Mutating an antibody against the mite allergen Gly d 2.02

The starting design is an antibody Fv that sits across several strands of Gly d 2.02, a group 2 allergen of the mite Glycyphagus domesticus. Every structure and outcome described here is a computer prediction, and none has been measured in the laboratory.

Target sequence: GKMKFKDCGKGEVTELDITDCSGDFCVIHRGKPLTLEAKFAANQDTTKATIKVLAKVAGTPIQVPGLETDGCKFVKCPIKKGDPIDFKYTTTVPAILPKVKAEVTAELVGDHGVLACGRFGRQVE

Starting design: VH: EVQLVQSGAEVKKPGASVKVSCKASGYTITNYATHWVRQAPGQGLEWIGYIFPLLGLRTYRRKFQGRVTMTADTSTSTVYMELSSLRSEDTAVYYCARFADYDDDGEVREYWGQGTLVTVSS VL: DVQVTQSPSSLSASVGDRVTITCRSSQSELYPDIKDFLSWYLHKPGKAPQLLIYEASNRLSGVPDRFSGSGSGTDFTLTISSLQPEDFATYYCQQMDVNGATFGQGTKVEIK

Computed backbone of the complex, before any changes:
Amino acid sequence: GKMKFKDCGKGEVTELDITDCSGDFCVIHRGKPLTLEAKFAANQDTTKATIKVLAKVAGTPIQVPGLETDGCKFVKCPIKKGDPIDFKYTTTVPAILPKVKAEVTAELVGDHGVLACGRFGRQVE
Amino acid sequence: EVQLVQSGAEVKKPGASVKVSCKASGYTITNYATHWVRQAPGQGLEWIGYIFPLLGLRTYRRKFQGRVTMTADTSTSTVYMELSSLRSEDTAVYYCARFADYDDDGEVREYWGQGTLVTVSS
Amino acid sequence: DVQVTQSPSSLSASVGDRVTITCRSSQSELYPDIKDFLSWYLHKPGKAPQLLIYEASNRLSGVPDRFSGSGSGTDFTLTISSLQPEDFATYYCQQMDVNGATFGQGTKVEIK
């Protein structure tokens, strides 16, 4: 469902939707599928879209393992300024993750800087 | 009340090892990274590494990889840092720390041990 | 490893002066935003380092209002608006990332 998130770009993202989540804080379940959908208008012409994800756990920055970084696998590249983007990413939550509260920062980066950025909290269970 | 209490000063010869302890009270060491930082005489602060038991992580600064080992004993609430193949340049005050994060009351806090002087001399 | 450069390495100032210290990091483009992991410390001989500012601009509880932090991207600033006698110390910025923490080389603030 629709999630509250903190903007870390220039307001590009208009909607964030995560499977079986809603509101301020999302509980995700190890071994279960998860779909994240973010909607934004492209702010630049770009030939690439790089996915960057950082998790903050008890103040410590952690690189999330096993994530795809090539956003062009999920949206058509090249992208033109003004294009409406419906970025959809589906993954299975790794079963080996510990039960932990994290603040996740996710961004897409193009040739000329940040395309979209959102920050949200989640609990792994 | 959160407190980090370190083991006492040590004098070592070059080539030896030292193991410094950091006993935590007032929180569960499993749930936080414990960092080690040193300061040699006349030098700045130098980060050595951390251990984060919940995540199964040990991360060491490149210059210390191969010489440093960090361990945690949750039954005694104690973190250890062992530095091997000691050189005179390893003479420093060694600190353990729990870097800034939210405590149970919602306040951000950071905690440091009192420091342990390690002297390496021939 | 992240490289962190402070400027200046030292400065002389009088009580009441405005002091500005800068910190620049070699941010990897693989990380979303490093300001969340940028901290400022005060350090006096014989004592553990004392955290002043976390997340680039958040003052720790009990830290006087004369201390402020700002910046984003790779460039950050600590400002002391009116230097007090207890503020003569060495100041460090610290940048964390997924590979650990890096302290700047320090800025010694000395009485003029």
């Amino acid at each position: 469902g629709k999630m509250k998130f903190k903007d870390c770009g220039k307001g590009e993202v208009t909607e964030l939707d995560i499977t079986d989540c809603s509101g301020d804080f999302c509980v995700i379940h190890r071994g279960k599928p998860l779909t994240l959908e973010a909607k934004f208008a492209a702010n630049q012409d770009t030939t690439k879209a790089t996915i960057k994800v950082l998790a903050k756990v008890a103040g410590t920055p952690i690189q999330v393992p096993g994530l795809e970084t090539d956003g062009c696998k999920f949206v058509k590249c090249p992208i033109k300024k003004g294009d409406p983007i419906d970025f959809k990413y589906t993954t299975t939550v790794p079963a080996i993750l510990p039960k932990v509260k994290a603040e996740v920062t996710a961004e897409l980066v193009g040739d000329h800087g940040v395309l979209a950025c959102g920050r949200f909290g989640r609990q792994v269970e | 009340e959160v407190q980090l209490v370190q083991s006492g000063a040590e004098v070592k010869k070059p080539g030896a090892s030292v193991k410094v302890s950091c006993k935590a009270s007032g929180y569960t060491i499993t749930n936080y990274a414990t960092h080690w930082v040193r300061q040699a005489p006349g030098q700045g602060l130098e980060w050595i590494g951390y251990i984060f038991p919940l995540l199964g992580l040990r991360t060491y600064r490149r210059k210390f990889q191969g010489r440093v080992t960090m361990t945690a004993d949750t039954s005694t609430s104690t973190v250890y840092m062992e530095l091997s193949s000691l050189r005179s340049e390893d003479t420093a005050v060694y600190y353990c720390a729990r870097f800034a994060d939210y405590d149970d009351d919602g306040e951000v806090r950071e905690y440091w041990g009192q420091g342990t002087l390690v002297t390496v001399s021939s | 490893d992240v490289q962190v450069t402070q400027s200046p390495s030292s400065l002389s100032a009088s009580v009441g002066d405005r002091v500005t210290i800068t910190c620049r990091s070699s941010q990897s483009e693989l990380y979303p935003d490093i300001k969340d992991f940028l901290s400022w410390y005060l350090h006096k001989p014989g004592k553990a380092p004392q955290l002043l500012i976390y997340e680039a601009s958040n003052r720790l509880s009990g830290v006087p209002d004369r201390f402020s932090g700002s910046g984003s991207g790779t460039d950050f600033t600590l400002t002391i608006s009116s230097l007090q006698p207890e503020d003569f110390a060495t100041y460090y910025c610290q940048q964390m990332d997924v590979n650990g923490a890096t302290f700047g080389q320090g800025t010694k603030v000395e009485i003029k």

Antibody residues are marked HC for the heavy chain or LC for the light chain, and unmarked residues belong to the target. Numbering is sequential along each chain.

In CDR-H2, HC F52 and HC L55 cover V57, A58, T60 and I62, while HC L54 lies against P98 and V100. LC F37, LC M96 and LC V98 gather around P61, and CDR-L1 extends over the strands that carry K52, L54, T105 and E107. Salt bridges join LC D36 to R119 and LC E55 to K56. Each round mutates the running best and is compared with it.

Round 1 tries LC L30→F, which is predicted to be harmless but no improvement. The leucine only grazes K52, and the larger ring merely brushes K52 and Q63, so it probably buries little extra surface. Elsewhere, HC F52 loses touch with A58. The starting design remains the running best.

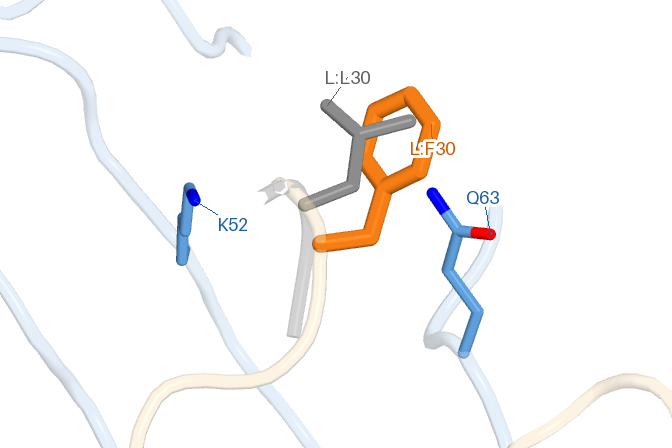
LC L30→F beside K52 and Q63, with the old side chain in gray, the new one in orange and target residues in blue. Throughout, dashed lines are the polar contacts of just the one model drawn; a bond that most other predictions lack is treated as absent in the text.

Round 2 pairs HC Y102→K with LC D33→W, and the pair is predicted to be helpful. HC position 102 has no lasting contact with the target before or after. LC D33 only skims R119, whereas the tryptophan lies against L54 and T105 and hydrogen bonds to T105. LC L30 also reaches G113, while LC E29 loses a backbone hydrogen bond to K52. A broad ring covering nonpolar strand surface is a plausible source of the gain, although the two mutations are not separated. Both are carried forward.

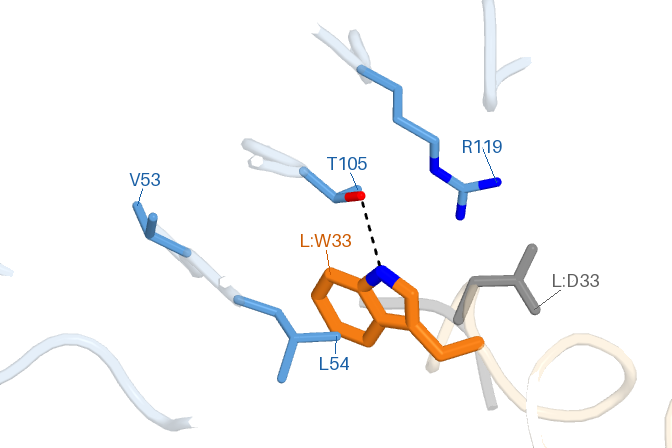
LC D33→W with V53, L54, T105 and R119.

In round 3, HC L54→K and LC M96→F are predicted to be harmless, leaving the design about level. The lysine keeps the leucine's contact with V100, reaches P98 and hydrogen bonds to the K99 backbone. Lysine can play both roles because its charged tip sits on a long hydrocarbon stem. The phenylalanine adds T60 to the methionine's contact with P61. These added contacts bring no clear gain, and neither mutation is kept.

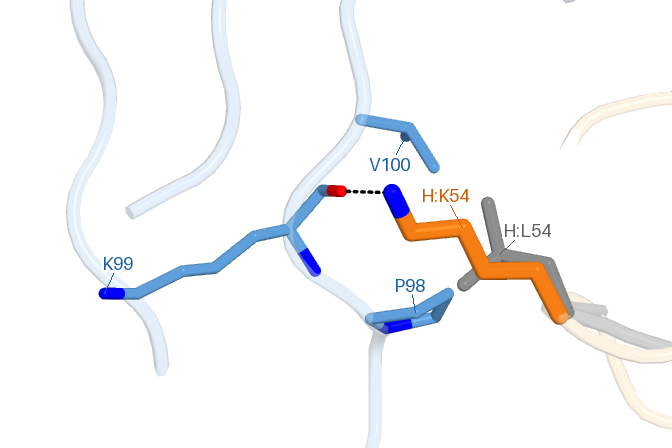
HC L54→K next to P98, K99 and V100.

Round 4 combines HC L55→V, LC F37→L and LC M96→V, a set predicted to be harmful. HC L55 spans V57, I62 and P98, but the shorter valine reaches only I62. The new light chain residues keep their partners, K56 and P61 for LC L37 and P61 for LC V96, while LC V98 loses I62. All three side chains shrink, which suggests looser packing without identifying a single culprit. The set is discarded.

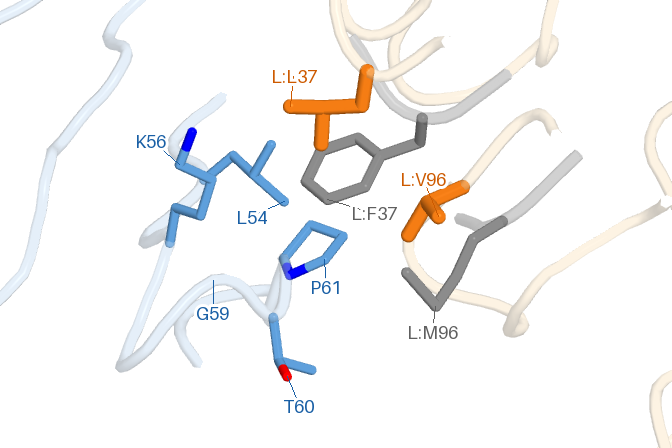
LC F37→L and LC M96→V with L54, K56, G59, T60 and P61.

Round 5 makes the reversion LC W33→D together with LC F37→E, and the predicted effect is neutral. The aspartate gives up the tryptophan's hold on L54 and T105 and only just reaches E107. The glutamate loses the ring's contact with P61 but forms a salt bridge with K56. Hydrogen bonds also appear from LC E29 to K52 and from LC Y31 to Q63, so polar gains may offset the lost packing. The round 2 design stays in place.

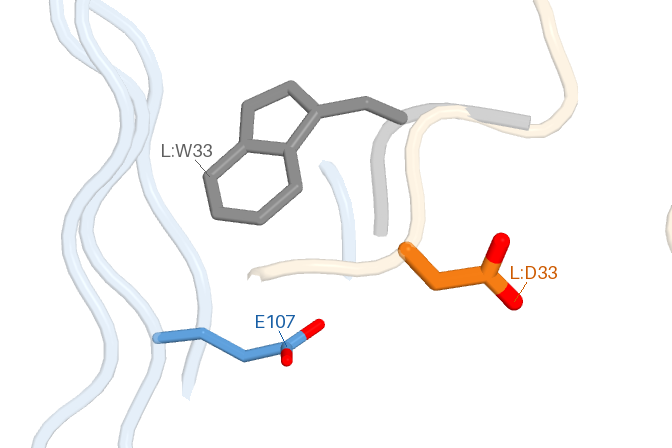
LC W33→D near E107, with the old binder laid onto the new pose.

HC Y32→I and LC V98→K, the mutations of round 6, are predicted to be very harmful. The isoleucine still meets A58, as the tyrosine does. LC V98 nestles against P61, I62 and Q63, but the lysine leaves that site for L54. The whole pose shifts, with HC F52 coming off V57 and T60 and HC L54 off V100. The likeliest reading is that a long, charged side chain cannot fill the valine's place, though the heavy chain mutation may contribute. Neither is kept.

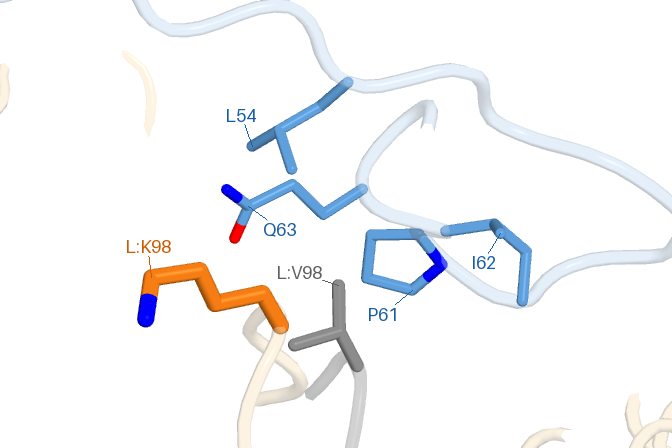
LC V98→K among L54, P61, I62 and Q63.

Round 7 tests LC W33→L alone and predicts it to be harmless. Leucine still covers L54 and T105 but cannot make the tryptophan's hydrogen bond. That bond therefore seems dispensable, provided a hydrophobic side chain occupies the patch. With nothing gained, the running best keeps its tryptophan.

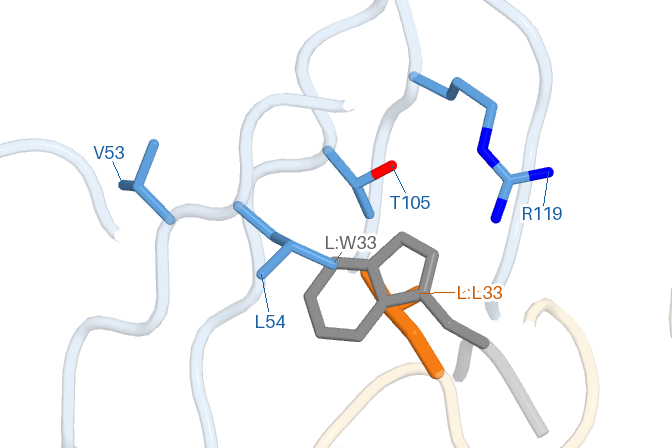
LC W33→L alongside V53, L54, T105 and R119.

For HC Y50→W in round 8, the prediction is again little change. The tyrosine rests on T60, and the larger tryptophan reaches I62 as well. Nearby, however, HC L55 loses V57, so the extra bulk may simply trade one contact for another. The mutation is not carried forward.

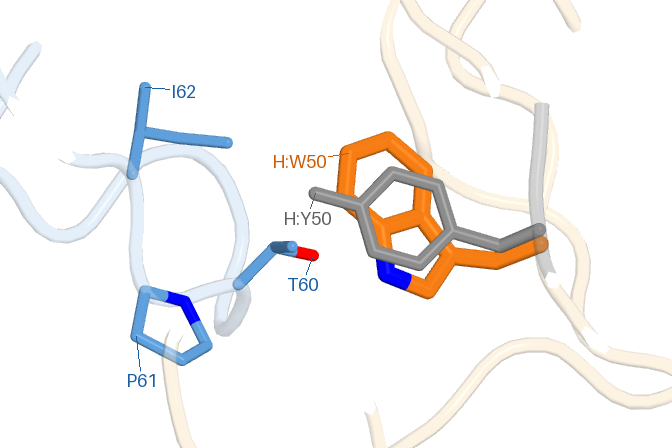
HC Y50→W with T60, P61 and I62.

Round 9 brings together HC L54→K, HC D103→Y and LC P32→V, which are predicted to be harmless without helping. The lysine stays on V100, and HC position 103 makes no stable contact as either residue. The valine exchanges the proline's contacts with E107 and C117 for C8. Salt bridges form from HC D104 to K101 and from LC E29 to K52, but HC K102 comes close to the like-charged K6 and LC W33 stops resting on T105. Gains and losses appear to cancel, and the running best is unchanged.

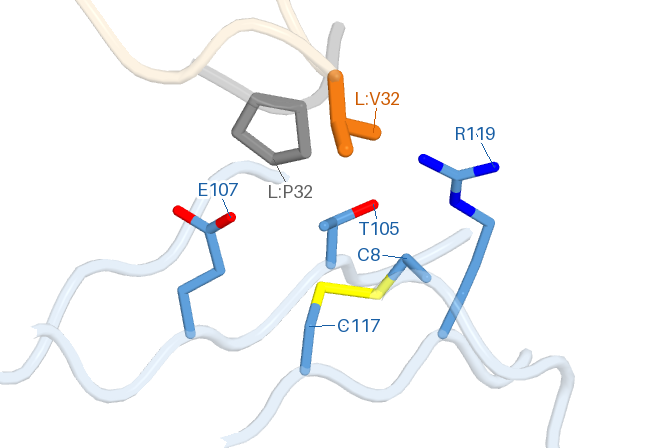
LC P32→V with C8, T105, E107, C117 and R119.

Round 10 groups HC L54→K, LC P32→V and LC M96→F, and this combination is predicted to be slightly helpful. The lysine holds V100, the valine adds C8 while keeping E107 and C117, and the phenylalanine covers T60 as well as P61. Rounds 3 and 9 each lack one of these light chain mutations and show no gain, so the two small extensions of nonpolar contact may count only together. All three mutations enter the running best.

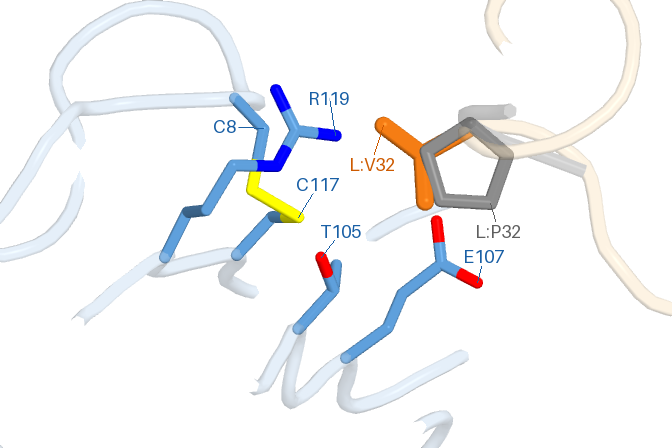
LC P32→V shown against C8, T105, E107, C117 and R119.

In round 11, LC W33→D with LC V98→T is predicted to be harmful. In the running best the tryptophan spreads over K52, V53, L54 and T105, and the aspartate retains none of this. Threonine, similar in shape to valine, still meets P61, I62 and Q63, but brings a hydroxyl to a largely nonpolar site. Either change could be costly, and because the same aspartate is tolerated in round 5, it cannot simply take the blame. Both are dropped.

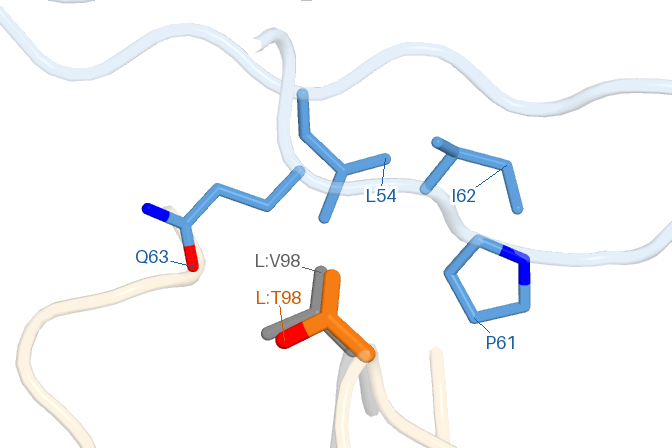
LC V98→T beside L54, P61, I62 and Q63.

Round 12 introduces HC D105→N and LC L30→Y, a pair predicted to be harmless. HC position 105 has no settled partner either way. The tyrosine hydrogen bonds to Q63, where the leucine makes no regular contact, but LC V32 slips off C8 and C117 and LC F37 off L54. A surface hydrogen bond must compete with water and may do no more than repay that lost packing. The round 10 design stands.

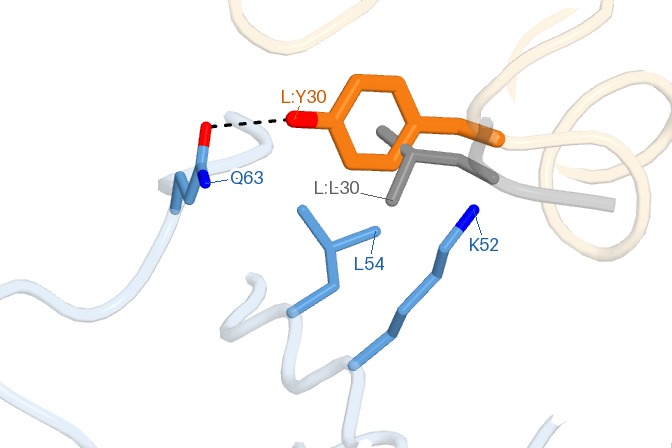
LC L30→Y near K52, L54 and Q63.

HC Y50→L, alone in round 13, is predicted to be slightly helpful. The leucine gives up the tyrosine's contact with T60 and finds no replacement, while HC K54 gains a hydrogen bond to the K99 backbone. The loop may settle a little differently, but the contacts do not clearly explain the gain. Taken with round 8, this suggests that the tyrosine is not essential. HC L50 joins the running best.

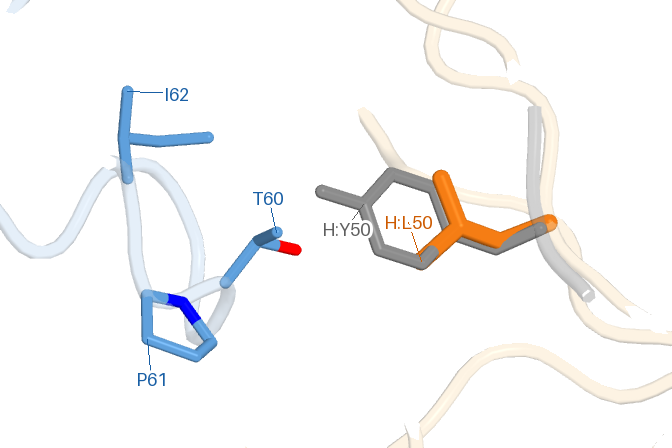
HC Y50→L with T60, P61 and I62.

Round 14 makes HC F52→L, HC K54→Y and LC W33→Y, and together they are predicted to be harmful. HC L52 keeps A58 but loses V57 and T60. HC Y54 preserves both the V100 contact and the hydrogen bond to the K99 backbone. LC Y33 holds L54 and T105 and bonds to the T105 backbone, but no longer covers K52 and V53. HC Y32 and HC D101 also come away from A58. Thinner coverage by the two smaller side chains is a reasonable explanation, and the set is rejected.

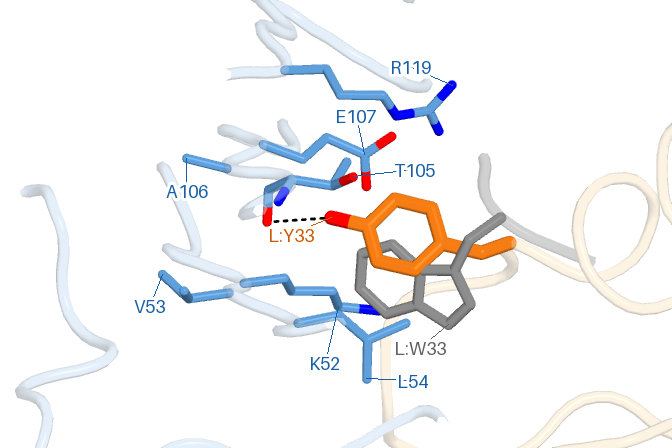
LC W33→Y with K52, V53, L54, T105, A106, E107 and R119.

Round 15 isolates LC F37→E, which is predicted to be harmful. The phenylalanine lies across L54, K56 and P61, whereas the glutamate meets only K56, forming a salt bridge. That charge pair apparently fails to repay the lost nonpolar contact, perhaps because K56 already has a partner in LC E55. The same glutamate is tolerated in round 5, with different neighbors, so its cost seems to depend on context. The phenylalanine stays.

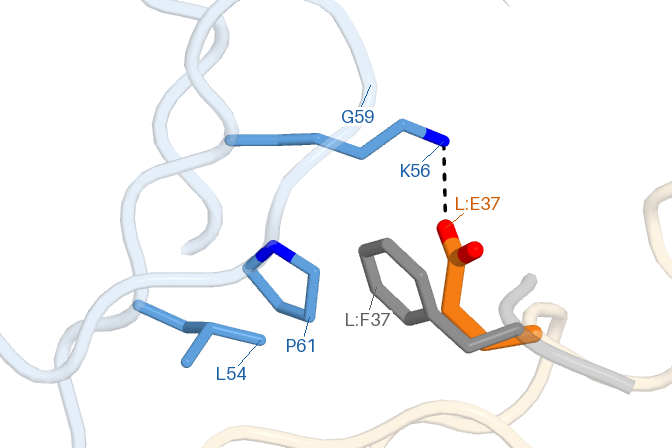
LC F37→E among L54, K56, G59 and P61.

In round 16, the single mutation HC F52→I is predicted to be harmful too. Isoleucine retains A58 and T60 but misses V57. Around it, HC Y32 loses A58, HC L55 loses I62 and HC K54 loses its hydrogen bond to K99. As with leucine in round 14, a branched side chain seems a poor substitute for the flat ring, even though it is also hydrophobic. The running best keeps HC F52.

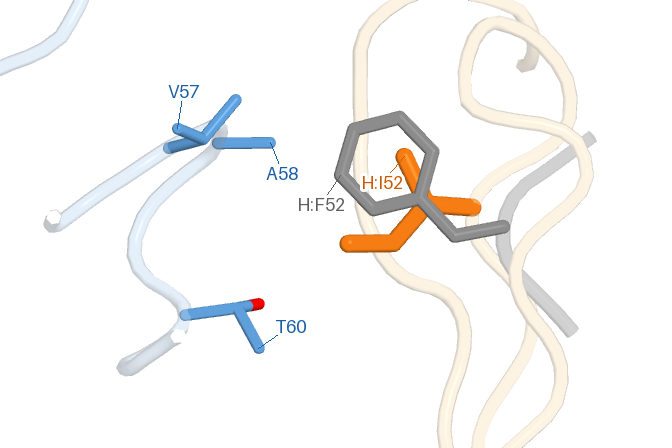
HC F52→I next to V57, A58 and T60.

Round 17 couples LC D36→G with LC F37→E, and the prediction is that the pair is harmful. Glycine forfeits the salt bridge to R119 and makes a backbone hydrogen bond to K56 instead. The glutamate abandons the ring's contacts with K56 and P61, only grazes L54, and this time forms no salt bridge. Since the glutamate is already harmful alone in this design, the glycine's share is uncertain. Neither is kept.

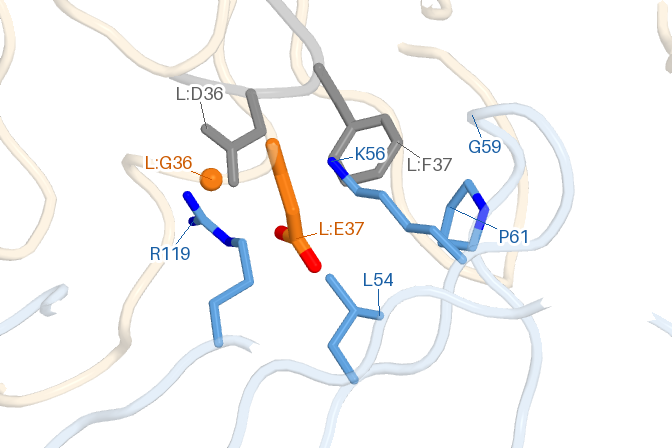
LC F37→E and LC D36→G with L54, K56, G59, P61 and R119.

The best design overall is the one from round 13, which is predicted to be far better than the start and has a confidently modelled interface. It carries HC Y50→L, HC L54→K, HC Y102→K, LC P32→V, LC D33→W and LC M96→F.

Final design: VH: EVQLVQSGAEVKKPGASVKVSCKASGYTITNYATHWVRQAPGQGLEWIGLIFPKLGLRTYRRKFQGRVTMTADTSTSTVYMELSSLRSEDTAVYYCARFADKDDDGEVREYWGQGTLVTVSS VL: DVQVTQSPSSLSASVGDRVTITCRSSQSELYVWIKDFLSWYLHKPGKAPQLLIYEASNRLSGVPDRFSGSGSGTDFTLTISSLQPEDFATYYCQQFDVNGATFGQGTKVEIK

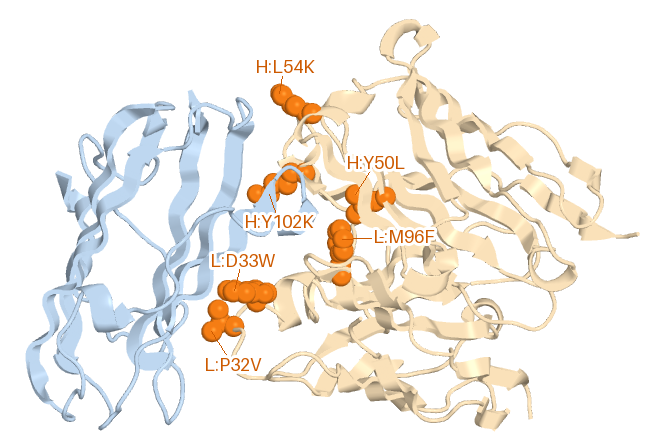
The whole final complex, with the target in pale blue, the binder in pale orange and the side chains that differ from the start as orange spheres.

Against this target, the predictions favor broad nonpolar coverage from K52 to Q63. They prefer an aromatic ring at HC 52 over V57, A58 and T60, and another at LC 37 across L54, K56 and P61, both supported by single mutations. LC 33 suits a sizeable hydrophobic residue on L54 and T105, with leucine serving about as well as tryptophan. Combined mutations point, less firmly, to a compact valine at LC 98 and to leucine's reach at HC 55, with a small benefit from LC V32 and LC F96 alongside HC K54. Around this core, the best design keeps acidic residues at LC 36 and LC 55 facing R119 and K56, and hydrogen bonds from HC K54 and HC D101 to the target backbone.

The predictions argue against shrinking several core side chains at once, trading the LC 37 ring for a charge, or placing a long, charged residue at LC 98. Extra bulk at LC 30 or HC 50 brings no predicted benefit, and a new hydrogen bond or salt bridge offers little when nonpolar packing is lost along the way.